# Side-chain swaps in a minibinder against a Marinobacterium DUF7673 protein

The target is a DUF7673 domain-containing protein from Marinobacterium, and the sequence shown may be one domain of it.

Target: MDPNYSASVKLLLDYALNQSGSGASTAAQVLLSTYNSYNYHVALVDLTLLDEKGYNAALSVIRGRAESRMEPHSVIENGDDLFEKLESRWRHLGTGFRHRDLYIRKPIIQWQCPDCGAITDDYAHGPYPGRIDGRPVCDSWSDAHPEDEYSVMSPLAPK

Starting binder, 64 residues: SSDLIKLAIKLYKEKNMTVSDIGEKLLEILIKDGYEYDDEEDFLFDLYQFTEAVVKNYEYKKNR

Predicted complex (target, then binder):
Amino acid sequence: MDPNYSASVKLLLDYALNQSGSGASTAAQVLLSTYNSYNYHVALVDLTLLDEKGYNAALSVIRGRAESRMEPHSVIENGDDLFEKLESRWRHLGTGFRHRDLYIRKPIIQWQCPDCGAITDDYAHGPYPGRIDGRPVCDSWSDAHPEDEYSVMSPLAPK
Amino acid sequence: SSDLIKLAIKLYKEKNMTVSDIGEKLLEILIKDGYEYDDEEDFLFDLYQFTEAVVKNYEYKKNR
């Protein structure tokens, strides 16, 4: 077994249970995918979002899981409880949510930001309260966007 | 509305909440306010996507 496996699981848990940013998300992805690969995946490019300690811990967890065949919750004290909390905190990372658009037949149309010109695909319909007046918010980087507000997109192609 | 965007950013910044935590909080608020939906998990999925877009844009602007 990788001698750092248990310590690295603990370090990633500290990130994932106590922080909420992109590095914590990557830590959660690594832990959850080594715990239950059917329900959780890791995007390997997201490893670039970890600081050096987190990155080395992520590699150690991946190596430890592969070489020892021991699931990460089994190599730490109170692992069942900690991974239950981890799943609850990062529920949106489950494949049932991340890939849900593969199971839903919703019309997809193009939307364009009136401020920066960016074009993206998103659902045409829905009283989704996260939309402003039924329209998605532009998430593209641009100095053209209002500083204190978000740019609301316009549909390009009616269906 | 812009009020939901501001709330999501506040929860992310000030309450150490994840996209999951925020999406679930928004779901609770909107159900209490009587918003209609066909399927609760589809609604939650849309709130997760909304929240993730808001948080990613905030992080991108913050890191400029």

The starting site spans the target's N18 to S20, a helical stretch from R89 to R100, and K106. The binder meets it with three helices and the loop after helix 1. Every structure and binding effect described here is predicted by computation, not measured. Each mutant is compared with the running best, initially the starting binder, and swap positions always refer to the binder.

## The margins of the site

The first mutant has F to Y at position 43 and F to W at position 50. F43 only grazes target Y128, and F50 has no stable contact. Predicted affinity is essentially unchanged. The binder shifts and W50 reaches target P155, but this brings no net gain, and neither swap is kept.

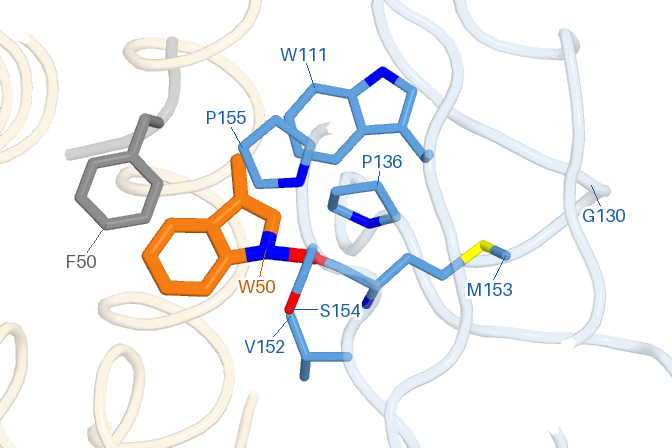
F to W at position 50 near target W111 and P155, with the old side chain gray, the new one orange and target residues blue. Only one of the repeated predictions is pictured each time, with dashes for its possible hydrogen bonds; a bond that most other predictions lack is treated as absent in the text.

Next come D to G at position 21, removing a salt bridge to target R89, and L to I at position 30, which has no lasting contact. The mutant ranks about level and is set aside. G21 makes no contact, while I30 rests against target P129. The bridge may be dispensable, or the new packing may offset its loss.

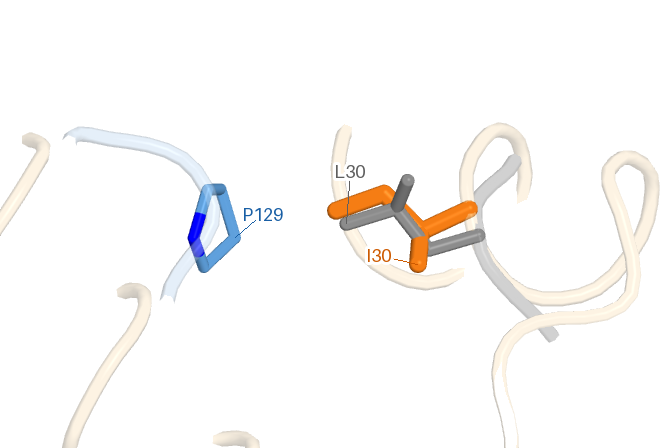
L to I at position 30, with target P129.

I to K at position 5 and A to Q at position 53 replace residues that do not engage the target. Predicted affinity holds steady, and the running best stands. Although the pose moves, neither polar side chain finds a partner.

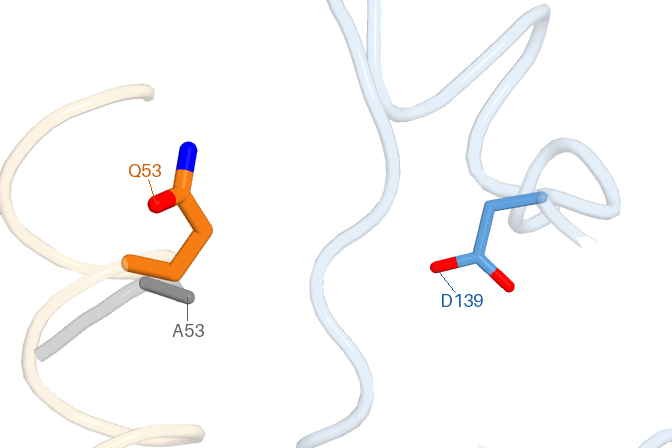
A to Q at position 53, with target D139.

## Around target R91, F97 and R100

E to Y at position 41 removes a salt bridge to target R100, and Y to L at position 48 replaces a ring lying against target H92 and F97. The mutant ranks lower, with no reliable pose. Leucine may cover those flat side chains less well than an aromatic ring, although either swap could be responsible.

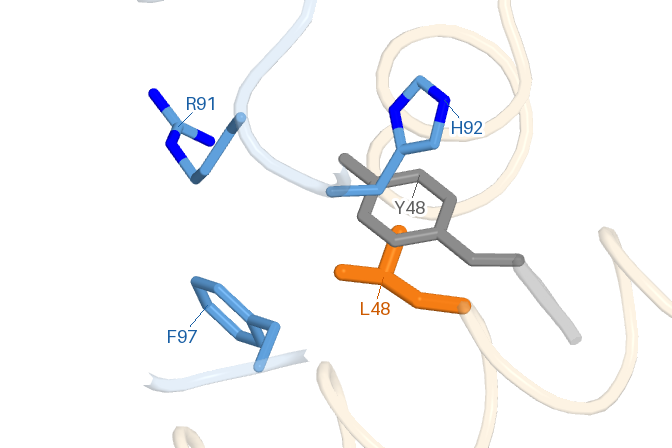
Y to L at position 48, with target R91, H92 and F97.

Another mutant combines F to V at position 45, which packs against target F97 and R100, with V to W at position 54, which has no steady partner. It is a poorer predicted binder and cannot be placed confidently. Valine probably lacks the reach of the ring, but the bulky tryptophan may also interfere.

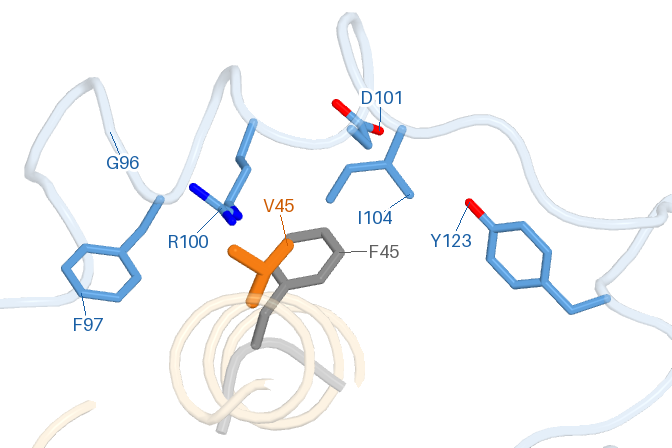
F to V at position 45, with target G96, F97 and R100.

F to D at position 45 replaces the same ring, alongside A to K at the non-contacting position 53. Predicted affinity decreases, and no dependable pose emerges. Aspartate could in principle pair with target R100, but it offers little nonpolar surface to target F97. The lysine's contribution cannot be separated.

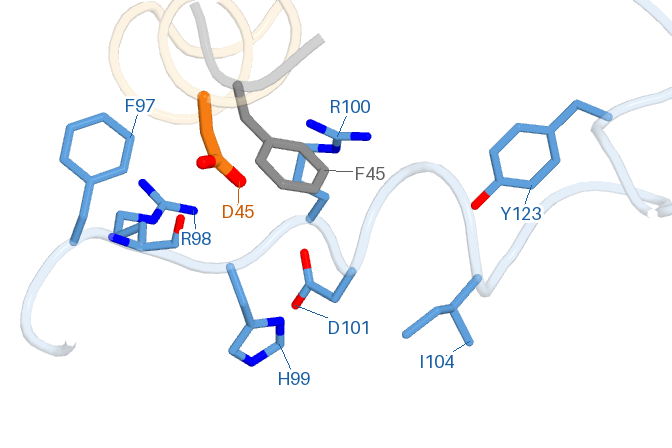
F to D at position 45, with target F97, R100 and D101.

E to K at position 24 reverses the charge of a residue bridging to target R91, while E to S at position 36 alters a loop residue without a regular contact. This mutant ranks lower, and its placement is uncertain. Repulsion between lysine and the arginine is a plausible cause. The starting binder remains the running best.

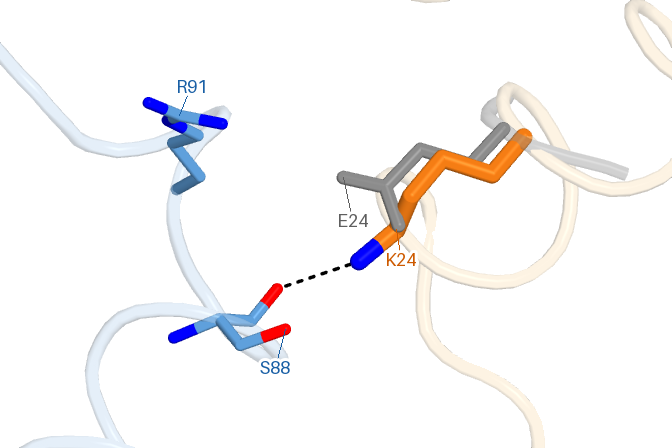
E to K at position 24, with target S88 and R91.

## The first loop and the start of helix 3

N to G at position 16 is paired with L to K at position 27. N16 hydrogen-bonds to target N18 and S20 and, through its backbone, to target R89, whereas L27 has no stable contact. The rank barely moves, and the mutant is not kept. Glycine retains only the backbone bond, and K27 finds no partner. New contacts elsewhere, including binder L47 against target P129, may compensate.

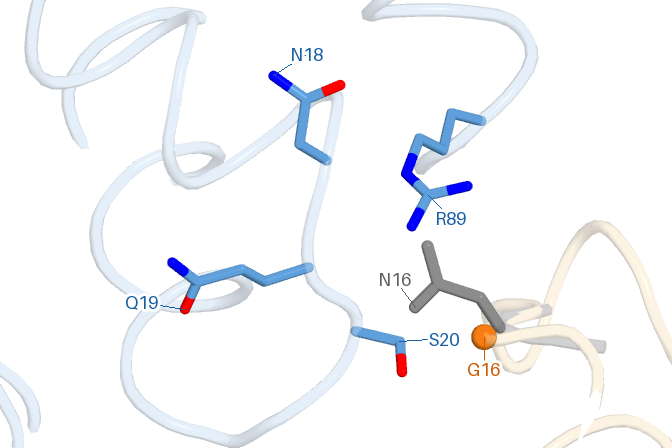
N to G at position 16, with target N18, S20 and R89.

S to I at position 2 changes a residue with no steady contact, and E to R at position 41 replaces an acid paired with target R100. The result is a poorer predicted binder, lacking a trustworthy pose. Putting one arginine beside another is the likelier problem, though the swaps are not tested separately.

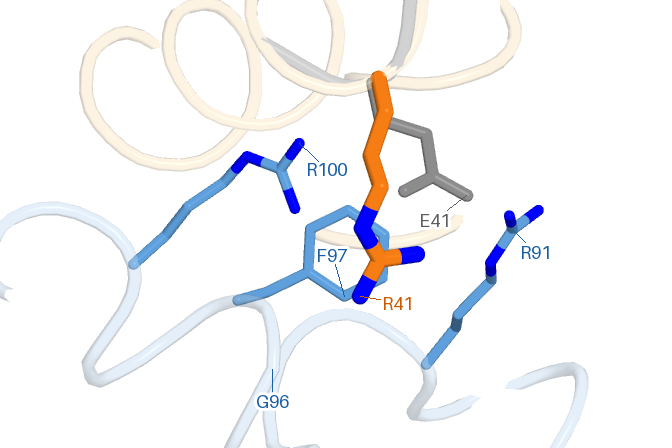
E to R at position 41, laid onto the earlier design's pose, with target R91, F97 and R100.

L to V at the non-contacting position 4 accompanies E to T at position 41, again removing the bridge to target R100. Predicted affinity stays about the same, so the running best is unchanged. Neither new residue holds the target. In the shifted pose, binder D46 replaces D42 as a partner of target R100, suggesting that this arginine can be served by different acids.

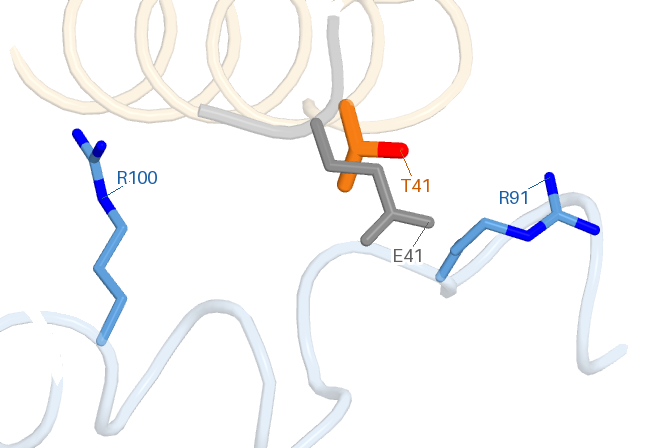
E to T at position 41, with target R91 and R100.

E to G at position 41 and F to Y at position 45 alter the same salt bridge and the ring on target F97 and R100. The mutant ranks alongside the running best without replacing it. The pose shifts and G41 merely brushes the target, but Y45 preserves the packing. An aromatic ring at 45 thus appears more important than an acid at 41.

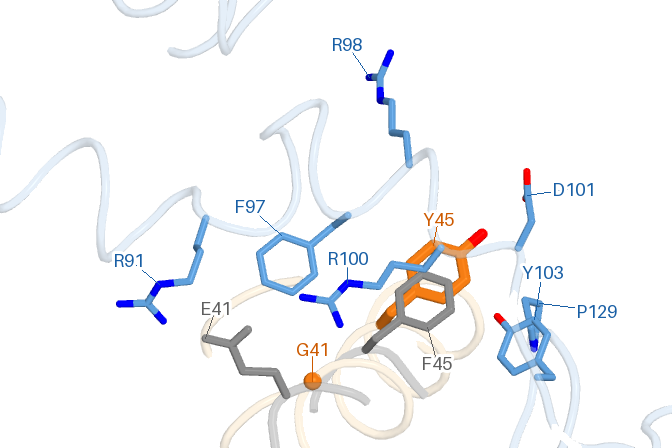
F to Y at position 45 and E to G at position 41, with target R91, F97 and R100.

## Helices 2 and 3 and the binder's tail

L to G at position 30 and R to Y at position 64 involve residues with no persistent target contact. Predicted affinity is much as before, and both swaps are dropped. The binder moves, but neither replacement engages the target.

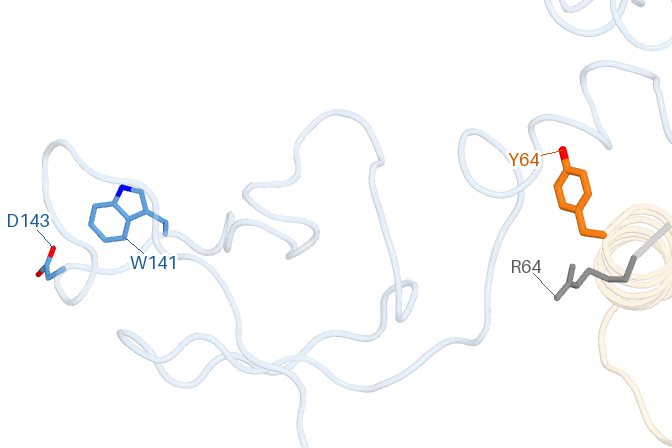
R to Y at position 64, with target W141 and D143.

A to N at position 53 and V to I at position 54 likewise start from non-contacting residues. This is a comparable predicted binder and is not carried forward. N53 touches target D139, and binder K61 hydrogen-bonds to the backbone of target P146, but these peripheral contacts seem to add little.

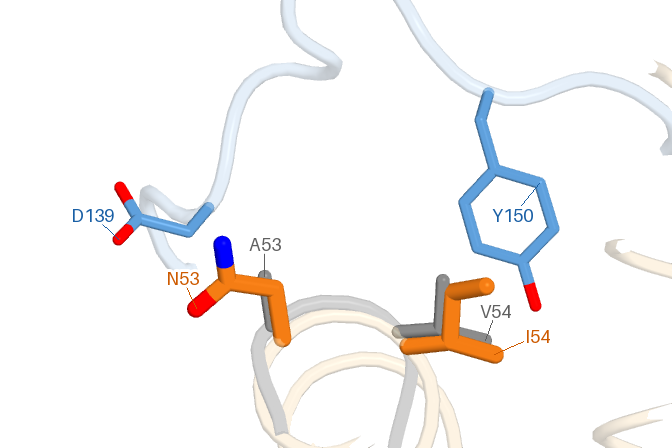
A to N at position 53 and V to I at position 54, with target D139 and Y150.

D to E at position 21 lengthens the acid bridging to target R89, and L to Y at position 30 puts a ring where leucine makes no steady contact. Predicted affinity increases greatly, and this mutant becomes the running best. E21 keeps the bridge and also packs against the arginine. Y30 lies on target P158 and hydrogen-bonds to its backbone. In the shifted pose, binder F43 also meets that proline, and binder S1 bonds to the backbone of target A157. Aromatic rings pack well against proline, so this grip on the target's C-terminal loop may explain the gain, though neither swap is isolated.

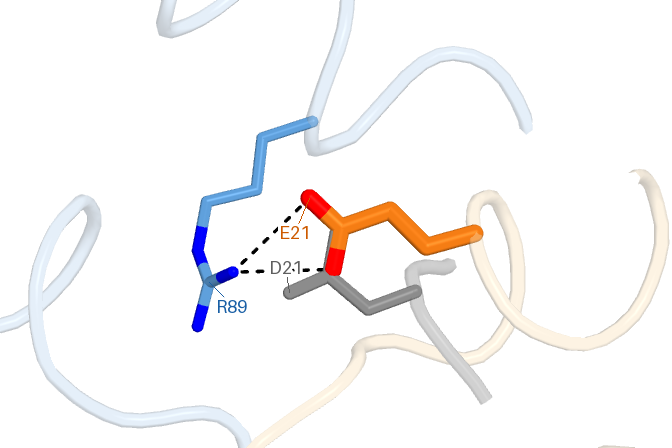
D to E at position 21, with target R89.

On this background, E to I at position 24 removes the bridge to target R91, and A to G at position 53 removes a methyl group that now sits against target W111 and P155. The mutant ranks far lower and is discarded. I24 has no partner, and G53 makes a backbone hydrogen bond to target R135. The binder shifts, and its S1 and I5 lose hold of the C-terminal loop. Lost charge pairing, lost packing and glycine's weak helix preference could all contribute.

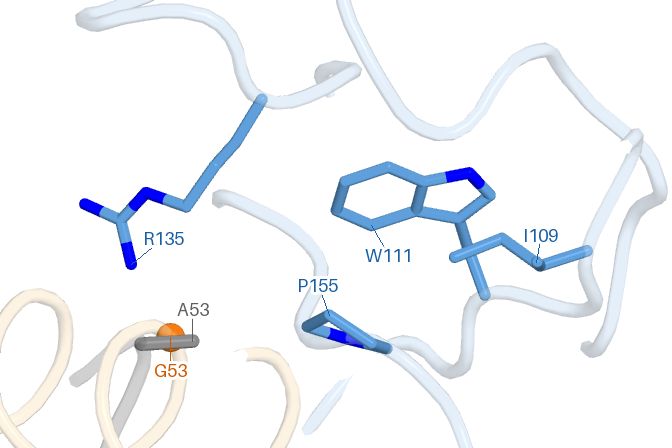
A to G at position 53, with target W111, R135 and P155.

Y to W at position 48 enlarges the ring on target H92 and F97, and Q to S at position 49 shortens a residue resting on target I108. The mutant is a better predicted binder and becomes the running best. W48 keeps both partners and adds target R91, while S49 hydrogen-bonds to target R100. Binder D46 gains a bridge to that arginine as E41 loses its own, and binder D42 pairs with target K106. The broader ring and the rearranged polar contacts may both help.

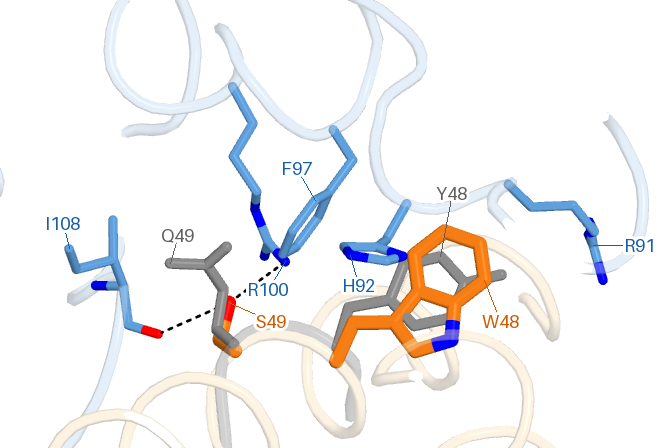
Y to W at position 48 and Q to S at position 49, with target R91, H92, F97, R100 and I108.

## The interface as a whole

The best design carries E21, Y30, W48 and S49. It ranks far higher than the start, and its interface is predicted with confidence.

Final binder: SSDLIKLAIKLYKEKNMTVSEIGEKLLEIYIKDGYEYDDEEDFLFDLWSFTEAVVKNYEYKKNR

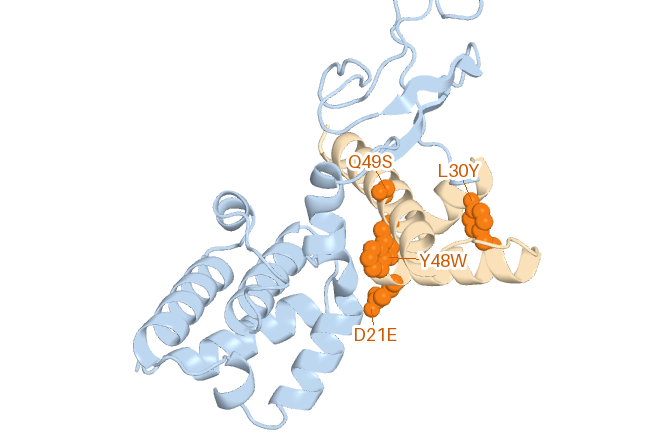
The final complex, with the target pale blue, the binder pale orange and the side chains that differ from the start as orange spheres.

The predictions favor aromatic side chains at binder positions 45 and 48, covering target H92, F97 and R100. They also favor an aromatic cluster of Y30, F43 and F50 around target P158, with alanine at 53 against target W111 and P155. Acids suit the basic site: glutamates at 21 and 24 for target R89 and R91, and aspartates at 42 and 46 for target K106 and R100, with serine at 49 also bonding to R100. Binder N16, T18 and S20 supply hydrogen bonds, many to the target's backbone.

Because every swap is tested in a pair, the cautions remain inferences. The predictions disfavor losing the acid at 24 or the rings at 45 and 48, placing tyrosine or arginine at 41, where small residues are tolerated, and putting glycine at 53 once that position packs against the target.